A histidine projecting from a helix, flanked by methionines and other histidines, marked the site on the target, a DUF1569 domain-containing protein from Chitinophagaceae. The starting design was an 88-residue minibinder with three helices.

Target sequence: MKVDINKREELNKLFDEITETTTGSWGVMKAQNMIEHLAMIIEHSNGKRTIEQRTTDEEANAIKQKMIYSDMEIPQGLKSPLLPEEAAPFRFSNLDEAKKDLIKQLDDFEMYFKNNPEAKPTQPRMGPLNHNEWIILHNKHLTHHFKQFGVLVAE

Starting binder: DRERRRIVRRFEKFMKKERKELEKKFGGLDKDDVKKLIDKLEMGFDFAIEYIVDQFRYRMSEAELDELADILYEILDPMVEKFRRKAQ

The predicted pose of the binder on its target:
Amino acid sequence: MKVDINKREELNKLFDEITETTTGSWGVMKAQNMIEHLAMIIEHSNGKRTIEQRTTDEEANAIKQKMIYSDMEIPQGLKSPLLPEEAAPFRFSNLDEAKKDLIKQLDDFEMYFKNNPEAKPTQPRMGPLNHNEWIILHNKHLTHHFKQFGVLVAE
Amino acid sequence: DRERRRIVRRFEKFMKKERKELEKKFGGLDKDDVKKLIDKLEMGFDFAIEYIVDQFRYRMSEAELDELADILYEILDPMVEKFRRKAQ
């Protein structure tokens, strides 16, 4: 099963399965860290931030073809020796407040493109992405972490 | 600053180890399979770098976070390009 951010009722059911004791199968994030991370990434696409492209246009297009225009999923289980030995501090007082922020960022994403249908907010590696390209990326990103935390079954 | 240098050193060591493991794996793969493996690894490392940067969002300014990301990609991108050239 894959996430579809346009199916909000189904998405909210998945959020309800995540509790403070929900754990990832890899990495150091706790459930609240994961929710806060997702919200931050959504914020890149909802008009609240200006992000510079880090790649050449040729590199950005190549990455876009792989990440958005293929069915390749983000690999699970990439361990990083770079991470702090413990998860980052929480931004919100509890998981429910973090979920409210994520829902708000998703609502703002929908409203942003409703009001600006031709907008192309920049993704640092892929360059400017239109509304549909951002939906695909967010679906892949949420699917990745929901599989990491056992909310979705791999495959 | 000291934490940034530690992160960078750890990432360099990790990438050097991954490069060696990938060199071993490539010996048994055809060029199409090598390309697919490189694409998967690039995607995974892109997300790993963003994850690393995010862990320091509250401990670094936006400029420091941008610099950290730049340094990590400067380590990653040449390795990916090297393997893509070998697959040609």

That histidine, target H37, was hydrogen-bonded to binder D54. Each round made replacements in the best binder so far, called the reference. All structures and verdicts on binding came from prediction, and none was measured.

## Round 1: F14Y+M43F+Y58S

Binder F14, in the first helix, lay against target K79 and P81. M43, in the second, touched target M67, M72, I74 and P75, and Y58, in a loop, hydrogen-bonded to target R91. Next to the reference, the variant was predicted to bind worse. It had no reliable placement on the target, so no single replacement could be blamed.

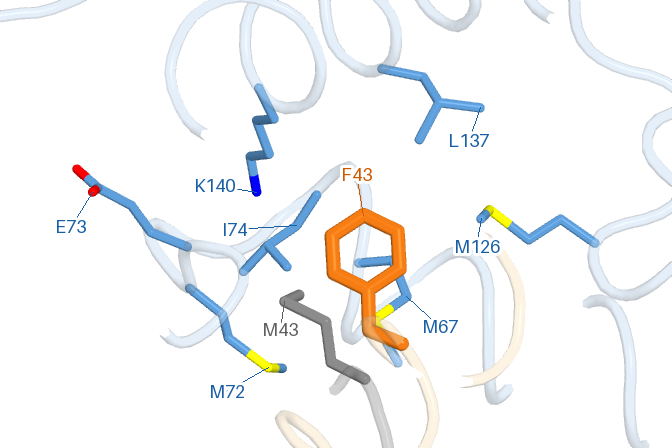
M43F is shown near target M67, M72 and I74, with the old side chain gray, the new one orange and target residues blue. Throughout, dashed lines are the polar contacts of just the one model drawn; the discussion ignores those that don't recur across predictions.

## Round 2: D54E

Besides its hydrogen bond, binder D54 in the second helix packed against target H37 and M40. As a result of D54E, predicted affinity was neither gained nor lost, and the reference stood. The longer glutamate kept the packing but lost the hydrogen bond, which suggested that the bond was dispensable in this arrangement.

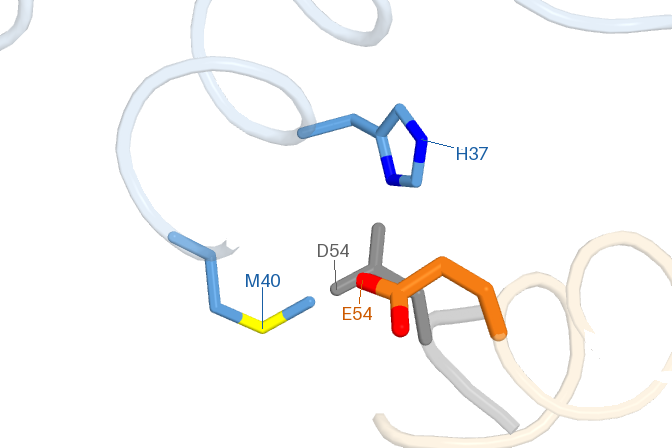
D54E is shown beside target H37 and M40.

## Round 3: M43Y+Y73N+D77Y

Binder M43 occupied the nonpolar patch around target M67 and I74. In the third helix, Y73 rested on target R125 and D77 formed a salt bridge with it. The variant performed far worse than the reference in the prediction, and no dependable complex emerged. Crowding of the patch or loss of the arginine's partners could each have contributed.

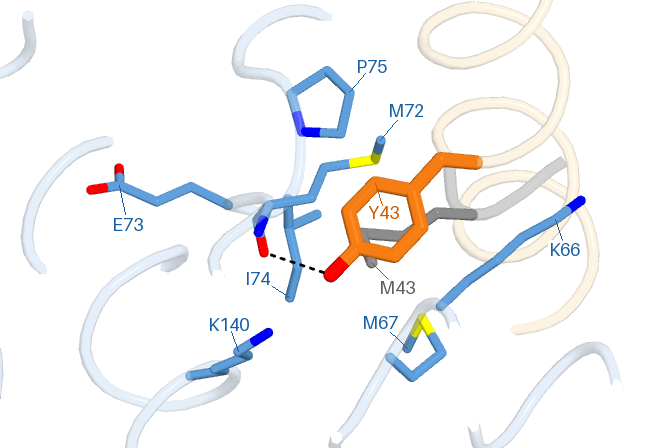
M43Y is shown among target M67, M72, I74 and P75.

## Round 4: F47W

Binder F47, midway along the second helix, touched target M67, I74 and H141. With F47W, modelled binding stayed put, and phenylalanine was retained. Tryptophan kept those neighbors and also reached target L137, so the pocket apparently accepted a larger ring without rewarding it.

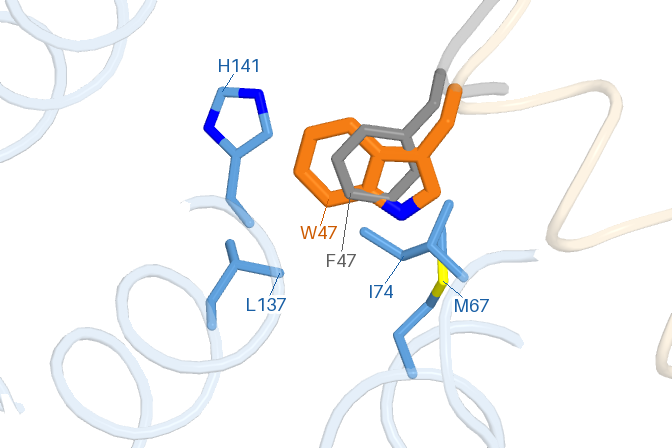
F47W is shown with target M67, I74, L137 and H141.

## Round 5: D39W+G44L+A69D

Binder D39 formed a salt bridge with target K66 and touched M72, while binder G44 and A69 grazed target P75 and R54, respectively. The variant was predicted to bind far worse than the reference and could not be placed with confidence. A lost charge pair and extra bulk where glycine had been were plausible causes, but neither was tested alone.

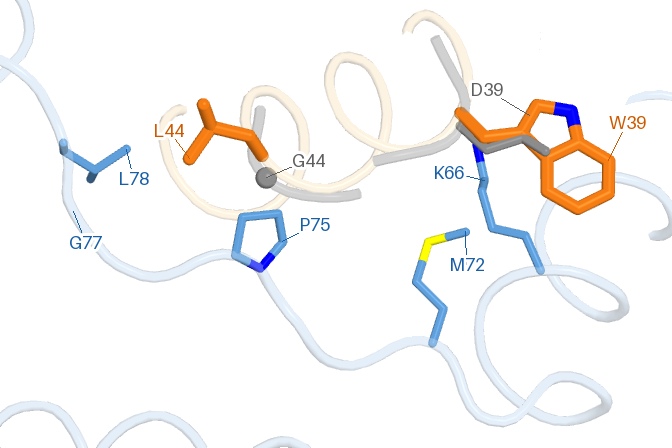
D39W and G44L are shown near target K66, M72, P75 and L78.

## Round 6: F14A+E42A+Y58I

Binder F14 lay against target K79 and P81, E42 paired with target K66, and Y58 contacted target R91. These replacements cost predicted affinity, and the position of the binder became uncertain. Removing two rings and a charge may have weakened several parts of the interface at once.

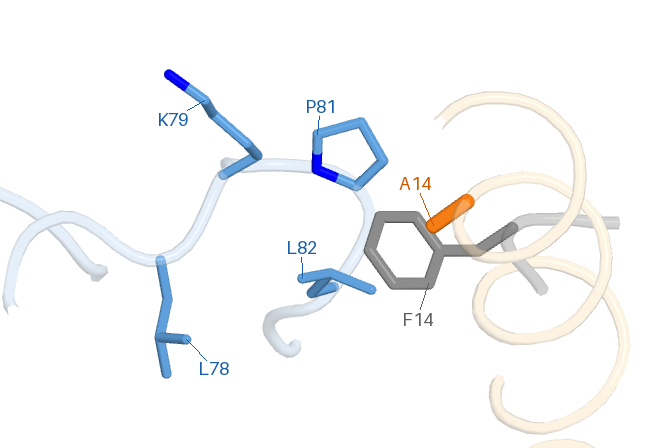
F14A is shown beside target K79, P81 and L82.

## Round 7: F14Y+V34A

Binder F14 touched target K79 and P81, whereas V34 in the second helix had no lasting target contact. The variant's computed performance was on par with the reference, which was kept. Y14 lay along target S80, P81 and L82, and A34 remained out of contact. The added hydroxyl seemed tolerable with the binder seated this way.

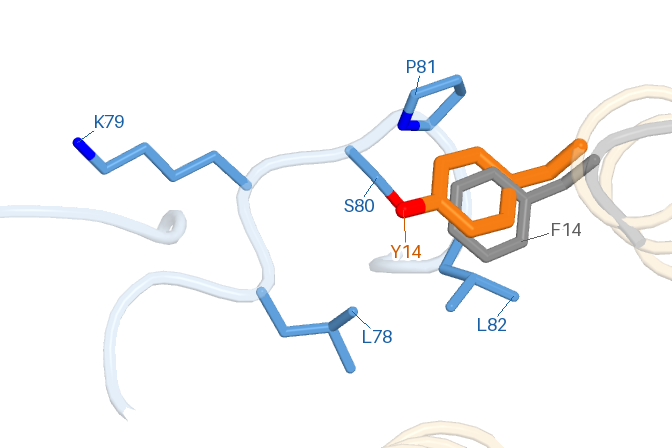
F14Y is shown along target K79, S80, P81 and L82.

## Round 8: L41I+D46I

In the binder's second helix, L41 made no consistent target contact and D46 formed a salt bridge with target R125. Predicted binding went up, and the variant became the reference. I46 gave up the salt bridge and packed against target I63, while binder I41 still had no steady partner. Nonpolar packing probably suited position 46 better than a charge, although the two replacements were not separated.

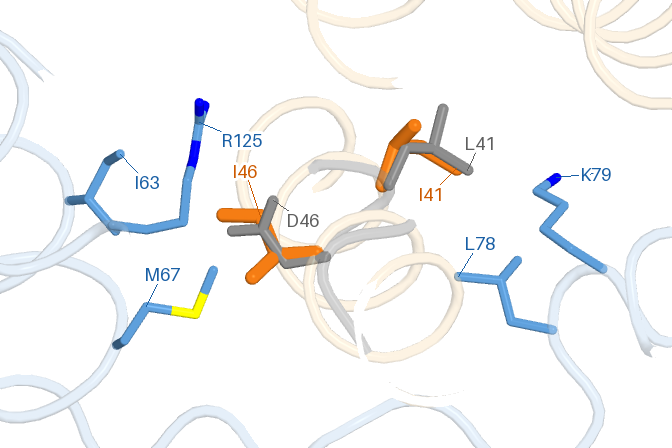
L41I and D46I are shown with target I63, M67, L78 and R125.

## Round 9: F11Y+Y58S

Binder F11 in the first helix touched target L82, and Y58 both packed against and hydrogen-bonded to target R91. The variant was predicted to bind about as well as the reference and was not carried forward. Y11 kept its contact, but S58 lost touch with the target, suggesting that the R91 interaction contributed little here.

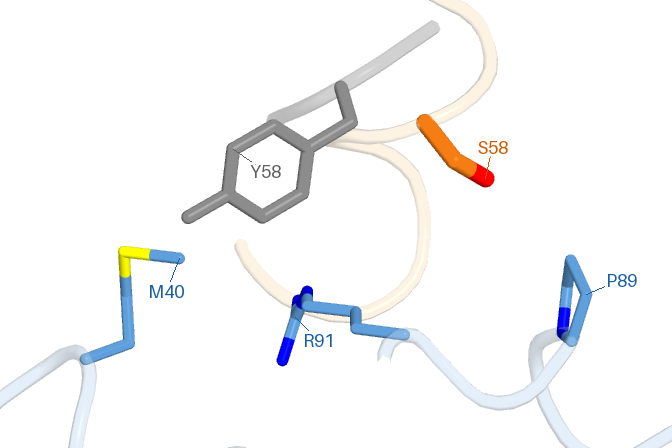
Y58S is shown near target M40, P89 and R91.

## Round 10: F45R

Binder F45, in the second helix, rested on target L82. As a result of F45R, predicted affinity was lost. Arginine only brushed target L78 and L82, and its charged tip was probably a poor substitute for a ring beside these leucines.

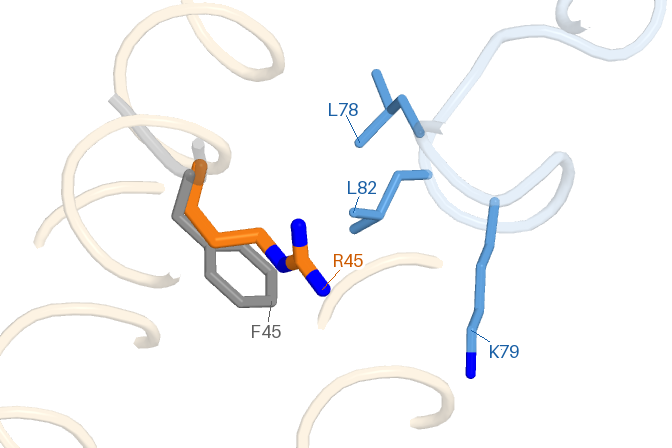
F45R is shown beside target L78, K79 and L82.

## Round 11: R59K

Binder R59, in the loop before the third helix, had no stable contact with the target. The variant performed better than the reference in the prediction and took its place. Lysine made no stable contact either, but nearby binder D54 gained a salt bridge to target R91, and Y58 reached target A88. The loop may have adjusted, though no direct contact explained the gain.

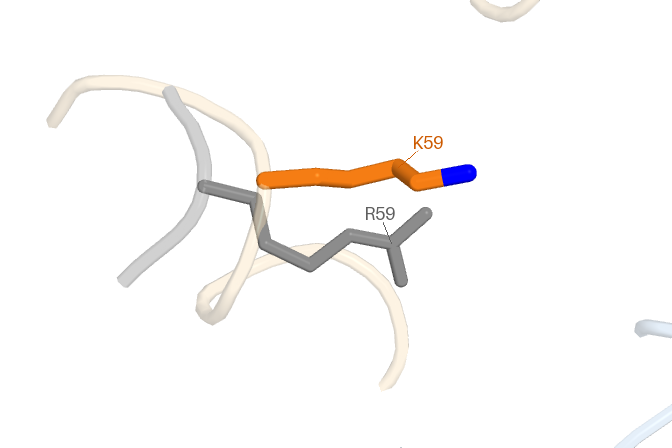
R59K is shown with no target residue close enough to be drawn.

## Round 12: R57L

Binder R57, in the same loop, packed against target M40 and sat near the like charges of target R49 and R91. With R57L, modelled binding went down sharply, and no trustworthy placement remained to explain why. Removing an apparent repulsion had not helped, perhaps because the arginine's length or polarity supported the loop.

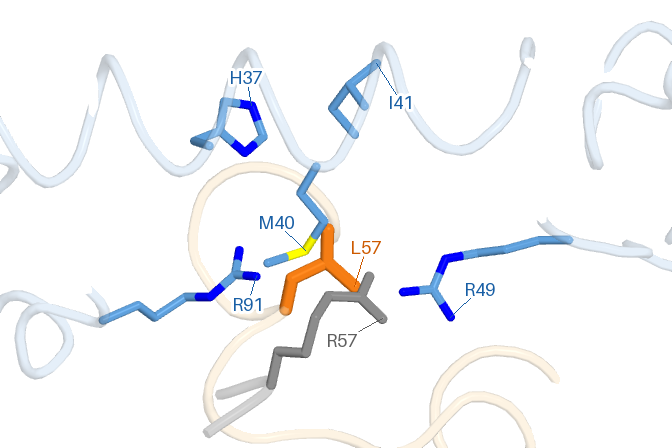
R57L is shown among target M40, R49 and R91.

## Round 13: K40Q+I46T+Y51F

Along the binder's second helix, K40 touched target P75 and I46 touched target I63. Y51 hydrogen-bonded to the backbone of target V28 and M29 and packed against M29, L78 and L83. The variant was predicted to bind better than the reference, and all three replacements were carried forward.

The binder shifted on the target. F51 settled among target W26, M29, N33, M34, H37, H145 and F149. Q40 hydrogen-bonded to the backbone of target E73, and T46 met target M67. Losing the hydroxyl may have freed the ring to enter a pocket rich in aromatic residues and methionines, but this round could not divide the credit.

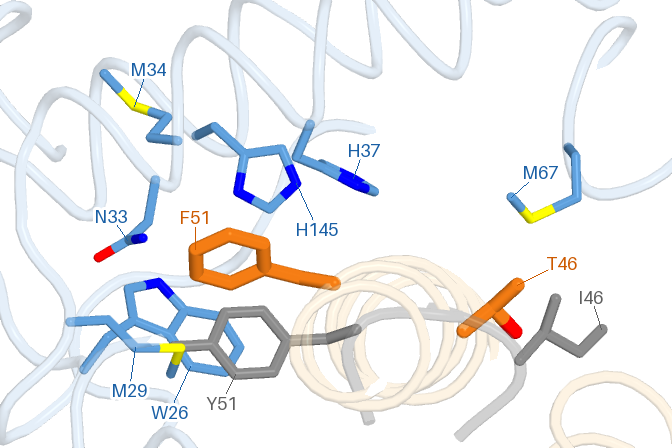
Y51F and I46T are shown with target W26, M29, M34, H37, M67 and H145.

## Round 14: T46I

Binder T46 lay against target M67. With isoleucine restored, predicted affinity was gained, giving a new reference. I46 touched the same methionine, probably a better match for a wholly nonpolar side chain, and binder I41 now reached target L78. This implied that the previous gain had come from K40Q, Y51F or both.

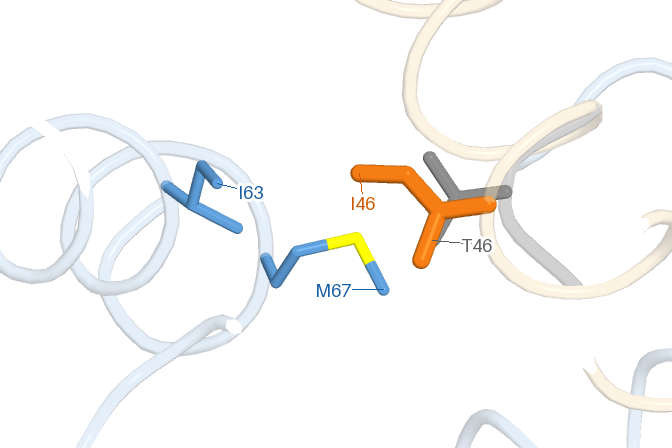
T46I is shown beside target I63 and M67.

## Round 15: F14Y

Binder F14 now lay along target K79, S80 and P81. In the prediction, the variant performed far worse than the reference. Y14 exchanged target S80 for L82, and binder F11 slid from target P81 and L83 back to L82. A replacement tolerated in round 7 thus appeared to conflict with the first helix's new seating.

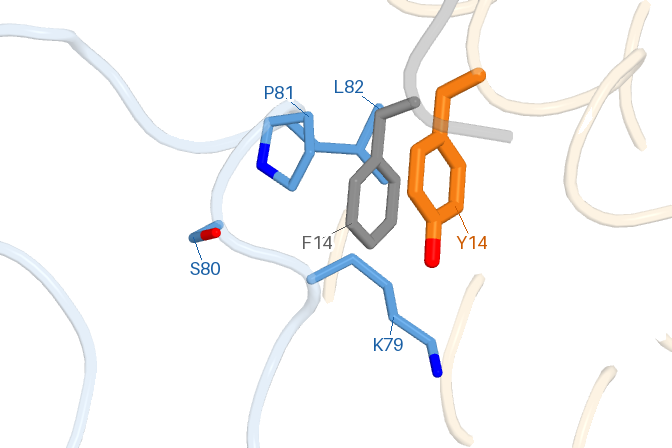
F14Y is shown against target K79, S80, P81 and L82.

## Round 16: F51Y+D54Q+Y73F

Binder F51 filled the pocket beside target W26, D54 hydrogen-bonded to target H37, and Y73 rested on target R125. Predicted binding dropped steeply. Y51 left the pocket and bonded to the backbone of target V28 again, Q54 lost the bond to H37, and F73 kept its contact. The first two replacements were the likelier causes, though neither was isolated.

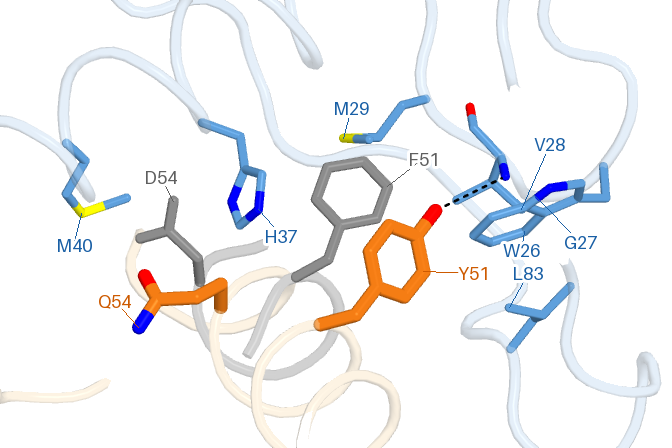
F51Y and D54Q are shown near target W26, V28, M29 and H37.

## Round 17: D54E

Binder D54 hydrogen-bonded to target H37 and packed against both H37 and M40. Next to the reference, the variant was predicted to bind far worse. Glutamate retained only M40, and binder R10 and F11 lost their packing against target L83. Unlike the arrangement in round 2, the shifted complex apparently could not accommodate the extra methylene group.

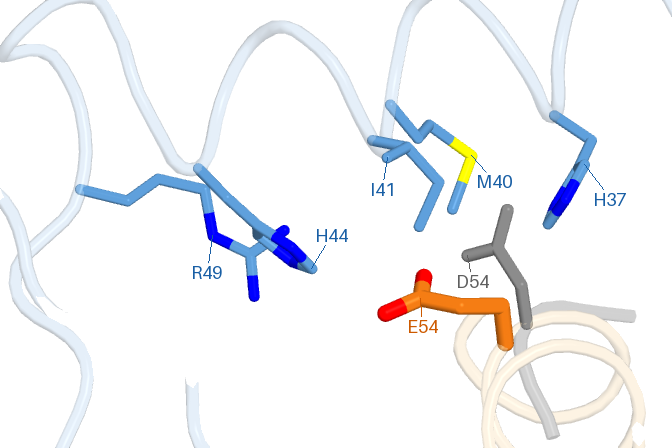
D54E is shown with target H37, M40 and R49.

## What the predictions favored

The best design came from round 14. It carried K40Q+L41I+D46I+Y51F+R59K and was predicted to bind far better than the starting binder, with a confidently modelled interface.

Final binder: DRERRRIVRRFEKFMKKERKELEKKFGGLDKDDVKKLIDQIEMGFIFAIEFIVDQFRYKMSEAELDELADILYEILDPMVEKFRRKAQ

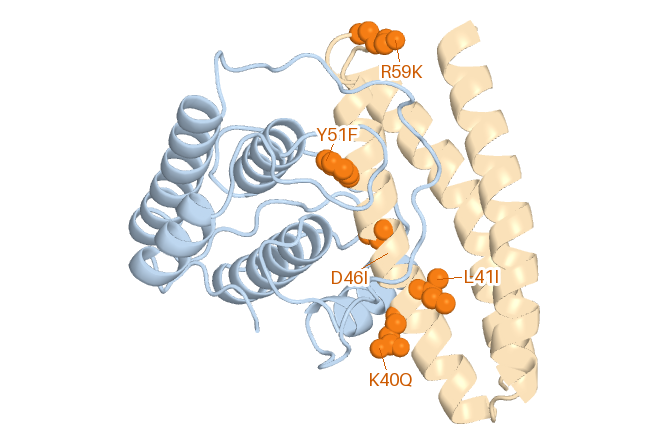
The final complex is shown with the target pale blue, the binder pale orange and the side chains that differ from the start as orange spheres.

The predictions favored a nonpolar face on the binder's second helix. Phenylalanine at 51 fitted among target W26, M29, M34, H37 and H145, while binder M43, I46 and F47 covered the patch around target M67. Isoleucine was preferred to threonine at 46, and tryptophan offered no advantage at 47. Polar residues flanked this face: a short aspartate at 54 for target H37 and, less certainly, glutamine at 40 for the backbone of target E73.

At the edges, the favored design kept binder F11 and F14 on the target loop around P81, arginine at 57 and lysine at 59. Binder E42, E62, D70 and D77 paired with target K66, R49, R54 and R125, respectively, although none was tested alone.

The predictions disfavored arginine at binder position 45, leucine at 57 and, once the binder had shifted, tyrosine at 14 or glutamate at 54. Aromatic residues at 43 and a return to tyrosine at 51 were also suspect, but were tried only alongside other replacements. Tolerance seen in one seating of the binder did not reliably carry over to the next.